Q: The target is the bacterial UPF0102 protein EIL50_00425: MSWRGSPKHVAYRKGVWGERLAALFLQLKGYRILARRYRTPVGELDVIAQKGAMIVAVEVKKRATLREAQEILAMCSHQRMYRALSFYLTHHGRYATYDIRLDGVCLGAWFFPVHMRGLSR

The starting binder is a nanobody: QVQLQESGGGLVQAGGSLRLSCAASGSTSGILFMGWYRQAPGKQREFVAISYDETTNYAGSVKGRFTISRDNAKNTVYLQMNSLEPEDTAVYYCNVRMPGRNYWGQGTQVTVSA

Predicted structure:
């Protein structure tokens, strides 16, 4: 089923493609990508990245416009993201002393991502 | 800033129990994770247990023997340690995480004699 036009199939393909672009963009900004599409019993994280002594869970949103992507990102459950990040930390003890952060990467129709650092306070 | 006060360590015979407490004070409104780590002499600090909201996770070596609990009203986290083994001997550290900040207690010694 390579092409269907159905909302589910379109969203899945956009999500995977957008995550790869977001990961590349973060790498160019000096982040080390630790995981992509990290699955846990309490949810999935799009990207987990490191910069310095900081472990960052990154939610990626790609929509027709950057504004739409930002709006959807604002509705994401920070609680679920922290629960999944907690799971990651318990299984990767080398990061025991690192700080944590939730970020977003938003993509519109143009391929100029916006990195939103520090989604929750 | 956040200050952490640990208590409850000590010397216990193998098979015994201890309960550790860690109270957080200061600017505590942003606390996300509270947990416990430990460090044996000559070893790296290792994960023991963590609490976030309703979720708890444990190191495999302590699962089934240790229980973490949290009183959010008092900003206090507890570690109930049952069926202690000599291999559990370490300094136990309270850990509190906030976005962009990571706080550690001074540590409390737990010694389990054979």
């Amino acid at each position: 089923m390579s092409w269907r036009g159905s909302p589910k199939h379109v969203a899945y393909r956009k999500g995977v493609w957008g995550e790869r672009l977001a990961a590349l963009f973060l790498q160019l900004k000096g982040y080390r990508i630790l995981a992509r599409r990290y699955r846990t019993p309490v949810g999935e994280l799009d990207v987990i990245a490191q910069k310095g002594a900081m472990i960052v869970a990154v939610e990626v949103k790609k929509r027709a416009t950057l504004r739409e992507a930002q709006e959807i990102l604002a509705m994401c459950s920070h609680q679920r993201m922290y629960r999944a990040l907690s799971f990651y930390l318990t299984h990767h003890g080398r990061y025991a002393t690192y700080d944590i952060r939730l970020d977003g990467v938003c993509l519109g129709a143009w391929f100029f991502p916006v990195h939103m650092r520090g989604l929750s306070r | 800033q956040v200050q952490l006060q640990e208590s409850g360590g000590g010397l216990v015979q193998a098979g015994g129990s201890l309960r550790l407490s860690c109270a957080a004070s200061g600017s505590t409104s942003g606390i996300l994770f509270m947990g416990w780590y430990r460090q044996a002499p000559g070893k790296q600090r290792e994960f023991v247990a963590i609490s976030y909201d309703e979720t708890t996770n444990y190191a495999g070596s302590v699962k089934g023997r240790f229980t973490i609990s949290r009183d959010n009203a008092k900003n206090t986290v507890y570690l109930q340690m049952n069926s202690l083994e000599p291999e559990d001997t370490a300094v136990y550290y309270c850990n509190v995480r906030m976005p962009g900040r990571n706080y550690w207690g001074q540590g409390t010694q737990v010694t389990v004699s054979a």

How does it sit?

A: Every structure described here, like every gain, loss or neutral effect, is a computational estimate. Numbering is sequential along each chain. The binder's CDR1 and CDR2 loops cover the target helix that includes Gln79 to Thr90. CDR3 hydrogen-bonds along the target's Ala96 to Ile100, where a loop becomes a strand, and framework aromatics pack alongside.

Q: What about I50S/Y52Q/R97T? Binder Ile50 grazes target Ser86 and Thr90, Tyr52 rests on target Gln79, Tyr82 and Arg83, and Arg97 hydrogen-bonds to the target backbone at Ala96 and Tyr98.

A: This design is expected to reduce affinity greatly, and it has no reliable pose. Shrinking all three side chains probably weakens the hold on both helix and loop.

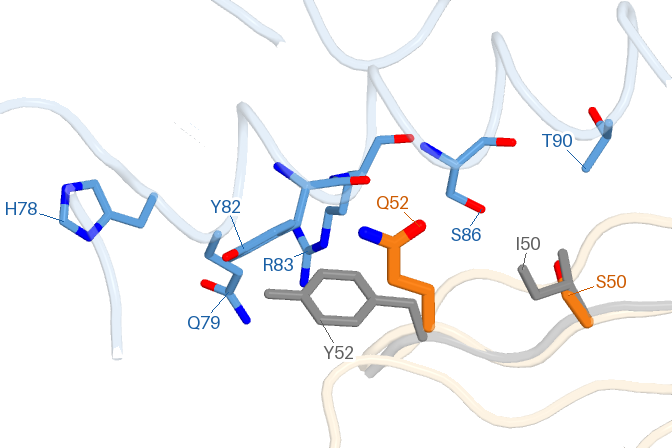
Y52Q and I50S are laid onto the starting pose near target Tyr82, Arg83 and Thr90, with old side chains gray, new ones orange and target residues blue. These views use one predicted model apiece and draw its polar contacts as dashes; a bond that most other predictions lack is treated as absent in the text.

Q: In CDR1, Phe33 lies against target Tyr82, Ser86 and Ile100. What does F33L do?

A: The replacement is expected to reduce affinity. The binder's placement becomes uncertain, perhaps because leucine cannot fill the ring's space with the rest of the interface unchanged.

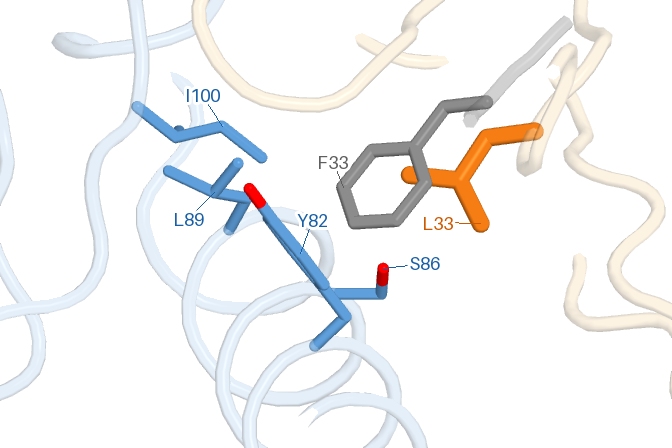
F33L is shown beside target Tyr82, Ser86, Leu89 and Ile100.

Q: And T55Y, where the CDR2 threonine only brushes target Arg83?

A: Predicted affinity stays about the same, so the starting design remains the current lead. The tyrosine reaches target Val42, but binder Asn57 loses its packing on target Thr90, which may cancel the benefit.

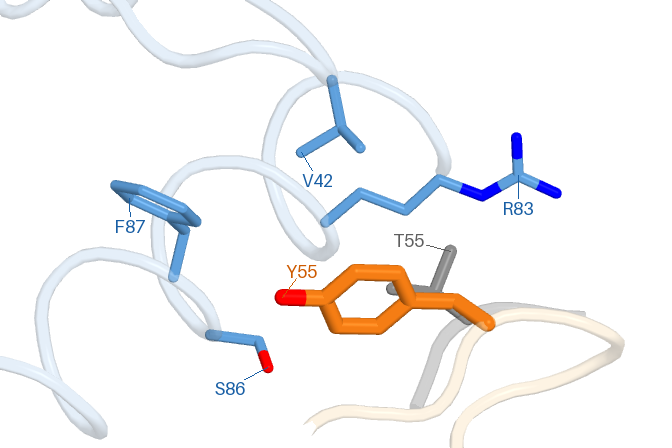
T55Y appears with target Val42, Arg83 and Phe87.

Q: Pro99 in CDR3 lightly touches target Tyr82, Ile100 and Ser120. How does P99H fare?

A: Reduced affinity is expected, with no dependable pose. Proline restricts the backbone, so it may shape CDR3 even while making little contact.

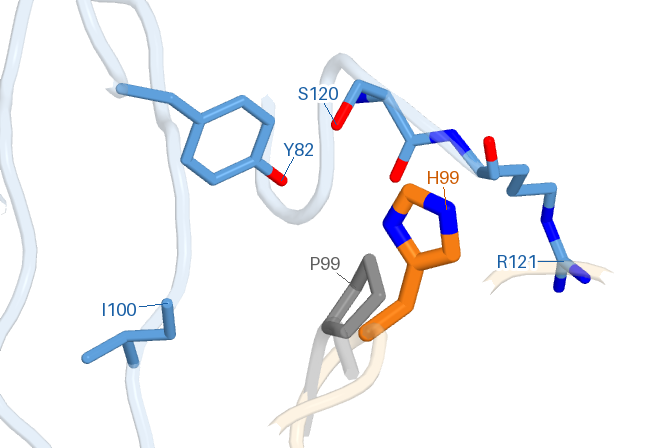
P99H is laid onto the starting pose near target Tyr82, Ile100 and Ser120.

Q: L32Q/D53S/P99Y also replaces that proline. Binder Leu32 packs against target Tyr82, while Asp53 has a hydrogen bond to target Gln79 and a salt bridge to target Arg83. What follows?

A: Together they are expected to reduce affinity sharply. No clear arrangement emerges, and lost packing, lost polar contacts and an altered loop could all contribute.

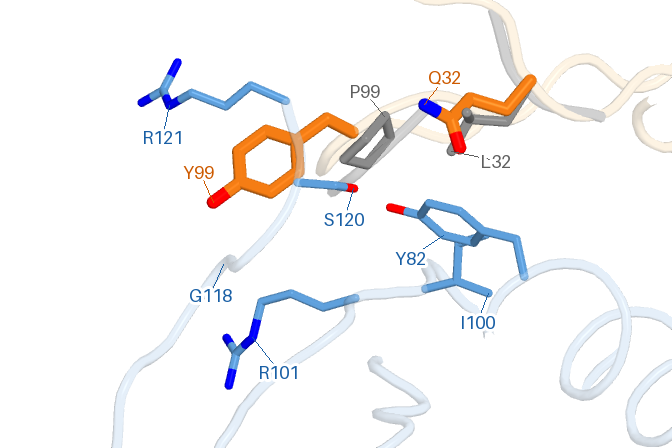
P99Y and L32Q are overlaid on the starting pose near target Tyr82, Ile100 and Ser120.

Q: What about F33Y/T55Y/P99E, changing the ring against target Tyr82 and the two lightly touching positions?

A: This combination is expected to reduce affinity and leaves the pose unresolved. Since T55Y alone is neutral, suspicion falls on the added hydroxyl at binder position 33 or the proline replacement.

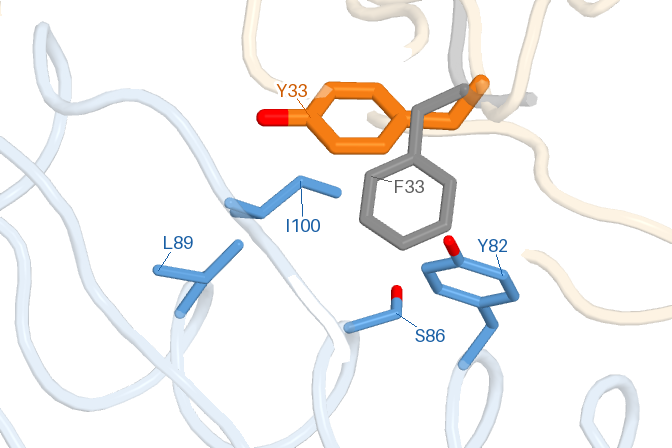
F33Y is overlaid on the starting pose beside target Tyr82, Ser86, Leu89 and Ile100.

Q: Suppose D53Q alone replaces the aspartate that engages target Gln79 and Arg83?

A: Little change in affinity is expected, and the replacement is not kept. Glutamine packs against target Gln79 and hydrogen-bonds to target Arg83, suggesting that a neutral polar partner can stand in for the salt bridge.

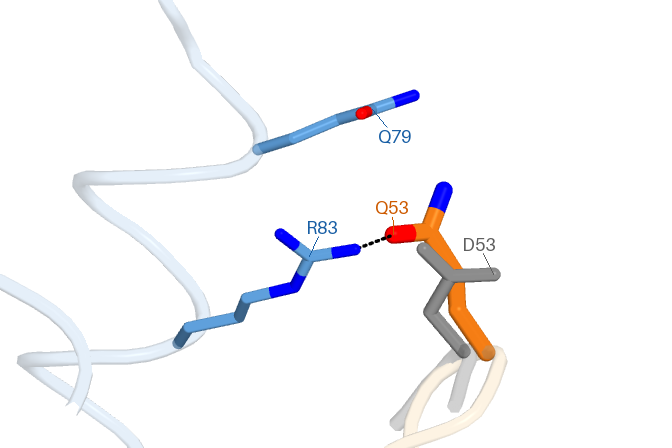
D53Q is shown with target Gln79 and Arg83.

Q: F33L/Y52F/R97K changes two rings on the target helix and the arginine bonded to the target loop. What happens?

A: This design is expected to enhance affinity and becomes the current lead. The pose shifts: binder Leu33 meets target Ser86 and Leu89, and Phe52 covers target Arg83, Ser86 and Phe87. Binder Lys97 keeps arginine's backbone partners and packs against target Leu89 and Ile100. Hydrogen bonds from binder Asp53 to target Gln79 and binder Gly100 to target Ile100 disappear.

F33L alone is unfavorable, so leucine may suit only the shifted arrangement. No single replacement can take the credit.

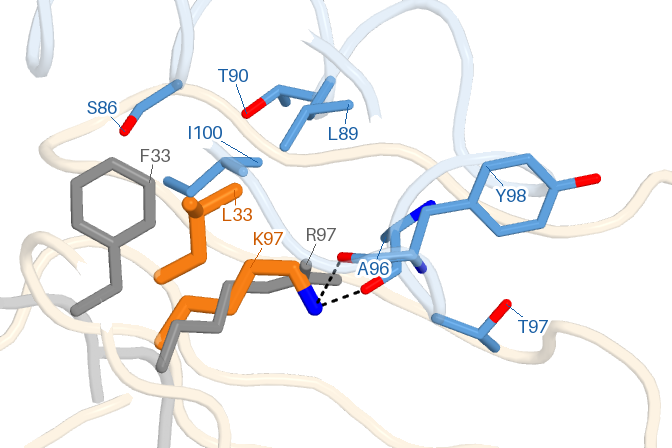
R97K and F33L appear with target Ser86, Leu89, Ala96, Tyr98 and Ile100.

Q: From there, what does L33Y/F52N/N57Q do? It changes those two helix contacts and binder Asn57, which packs against target Thr90 and bonds to its backbone.

A: A large reduction in affinity is expected, without a trustworthy pose. Tyrosine may crowd the helix, while asparagine gives up the phenylalanine's broad nonpolar face.

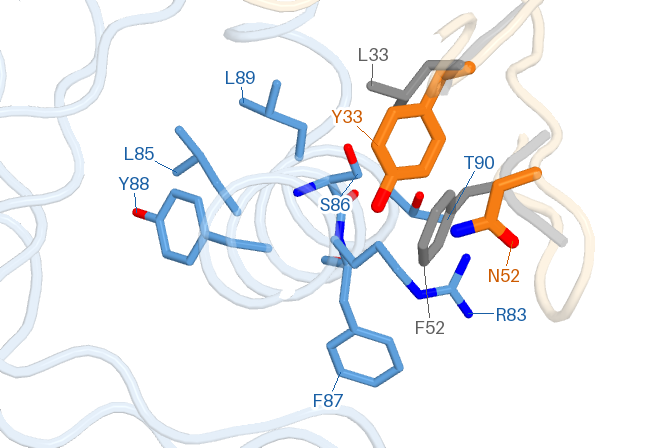
L33Y and F52N are laid onto the earlier pose near target Ser86, Phe87 and Leu89.

Q: Met98 in CDR3 hardly reaches target Ile100. How about M98L?

A: It is expected to enhance affinity and joins the current lead. The leucine packs against target Tyr82, where its compact, branched shape plausibly suits the ring. Binder Leu32 and Phe52 gain contacts too, although binder Asn102 and Trp104 let go of target Thr97.

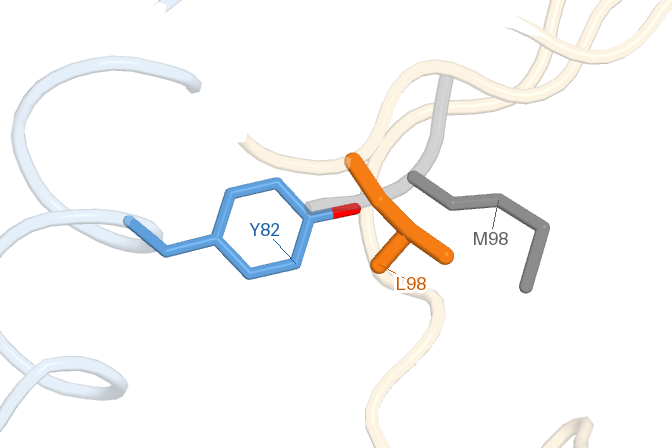
M98L is shown beside target Tyr82.

Q: And T56E/L98I/G100L? Besides that leucine, it replaces binder Thr56, which skims target Thr90, and binder Gly100, whose backbone again bonds to target Ile100 in the current lead.

A: These are expected to reduce affinity. The glutamate finds no stable partner, the isoleucine still meets target Tyr82, and the new leucine keeps the backbone bond while reaching target Arg101. The contacts do not explain the decline.

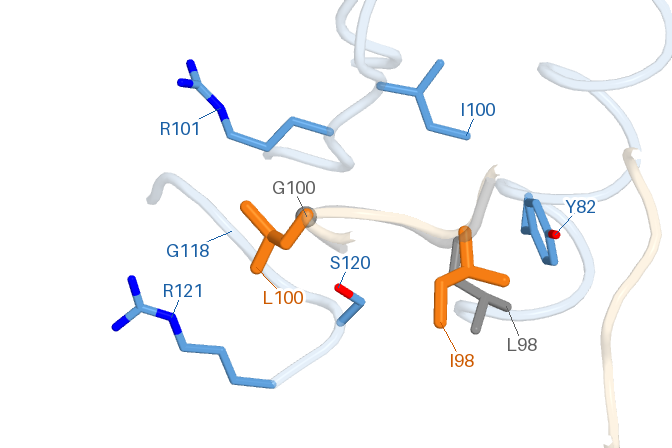
G100L and L98I appear with target Tyr82, Ile100 and Arg101.

Q: Binder Ile50 now rests on target Thr90, Phe52 on target Val42 and the helix, and Asn102 hydrogen-bonds to target Asp99. What does I50Q/F52G/N102A give?

A: It is expected to reduce affinity substantially, and the binder cannot be placed with confidence. Removing nonpolar packing and a hydrogen bond together probably undermines both parts of the interface.

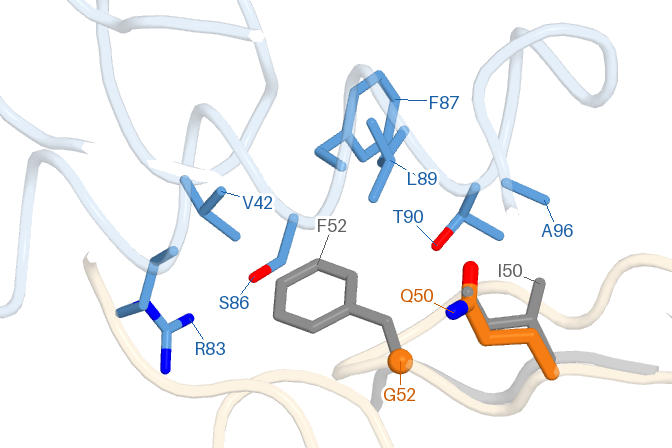
F52G and I50Q are overlaid on the earlier pose near target Val42, Phe87 and Thr90.

Q: What about P99Y alone, now that the proline sits against target Tyr82, Leu102 and Ser120?

A: Expected affinity falls steeply, with no settled pose. Every design replacing this proline fares worse, consistent with a need for its small, rigid ring.

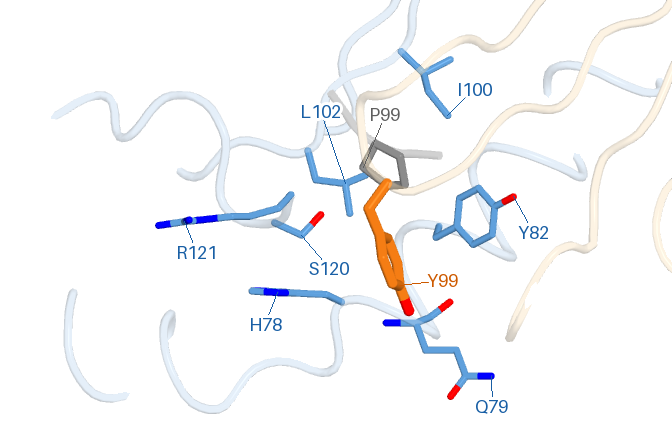
P99Y is shown with target Tyr82, Leu102 and Ser120.

Q: Binder Leu33 contacts target Ser86 and Leu89, and its backbone bonds to target Tyr82. How does L33R do?

A: Arginine is expected to reduce affinity markedly. Its contacts cannot be assigned, but a long, charged side chain probably fits poorly against the target's nonpolar Leu89.

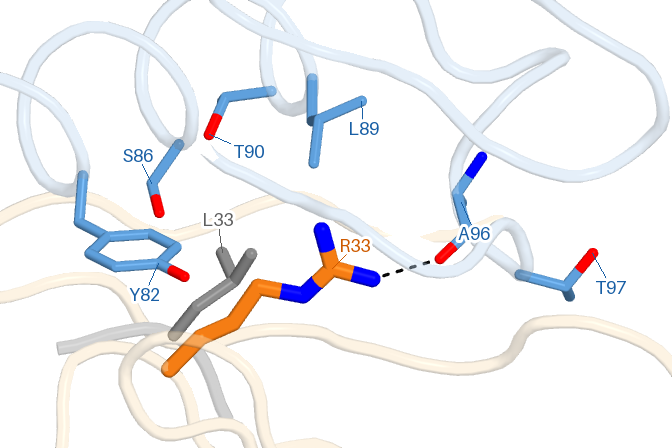
L33R appears beside target Tyr82, Ser86 and Leu89.

Q: Thr28 in CDR1 has no consistent target contact. What does T28I do?

A: This replacement is expected to enhance affinity and is carried into the current lead. Isoleucine has no consistent contact either. Elsewhere, binder Thr55 gains packing on target Phe87 and a hydrogen bond to target Thr90, while binder Leu32 loses its hold on target Tyr82 and Arg83. The effect may be indirect, and the contacts leave its cause unclear.

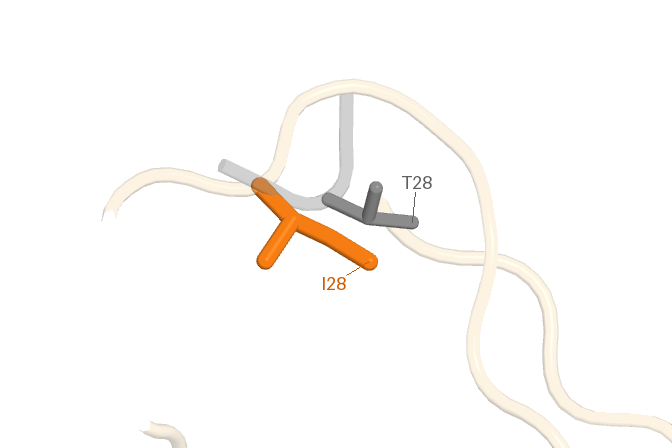
T28I is shown with no target residue close enough to draw.

Q: And L32W, with that leucine now only grazing target Tyr82?

A: Tryptophan is expected to reduce affinity, so leucine stays. The larger ring still only grazes target Tyr82, while binder Lys97 trades packing on target Leu89 for target Ile100. The bulk may disturb the fit without adding useful contact.

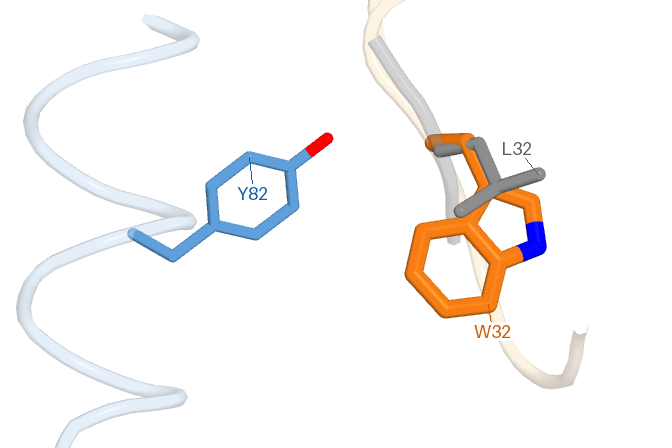
L32W is shown beside target Tyr82.

Q: Which design comes out best overall?

A: The one carrying T28I/F33L/Y52F/R97K/M98L, which is expected to enhance affinity greatly over the start and has a confidently predicted interface: QVQLQESGGGLVQAGGSLRLSCAASGSISGILLMGWYRQAPGKQREFVAISFDETTNYAGSVKGRFTISRDNAKNTVYLQMNSLEPEDTAVYYCNVKLPGRNYWGQGTQVTVSA

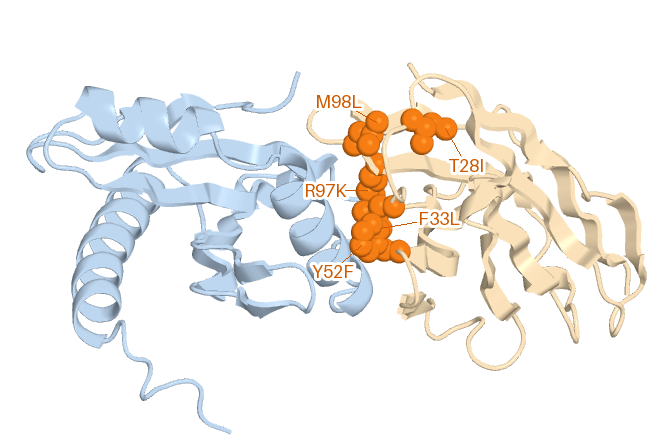
The whole final complex shows the target in pale blue and the binder in pale orange, with side chains that differ from the start as orange spheres.

Q: What does this target want from a binder?

A: The predictions favor nonpolar packing along the target helix: binder Leu33 at target Ser86 and Leu89, Phe52 at target Arg83 and Ser86, Ile50 at target Thr90, and Leu98 and Pro99 around target Tyr82. They also favor hydrogen bonds along the adjoining loop and strand, from binder Lys97 to the target backbone at Ala96 and Tyr98, from Gly100 to target Ile100, and from Asn102 to target Asp99. The binder's polar Thr55 and Asn57 hold target Thr90.

On the binder, Leu33, Phe52 and Lys97 are supported as a set, isoleucine is favored at 28, and the charge at 53 appears dispensable in the starting pose. The predictions argue against replacing Pro99, putting arginine at 33 or tryptophan at 32, and combinations that strip the aromatic ring from 52.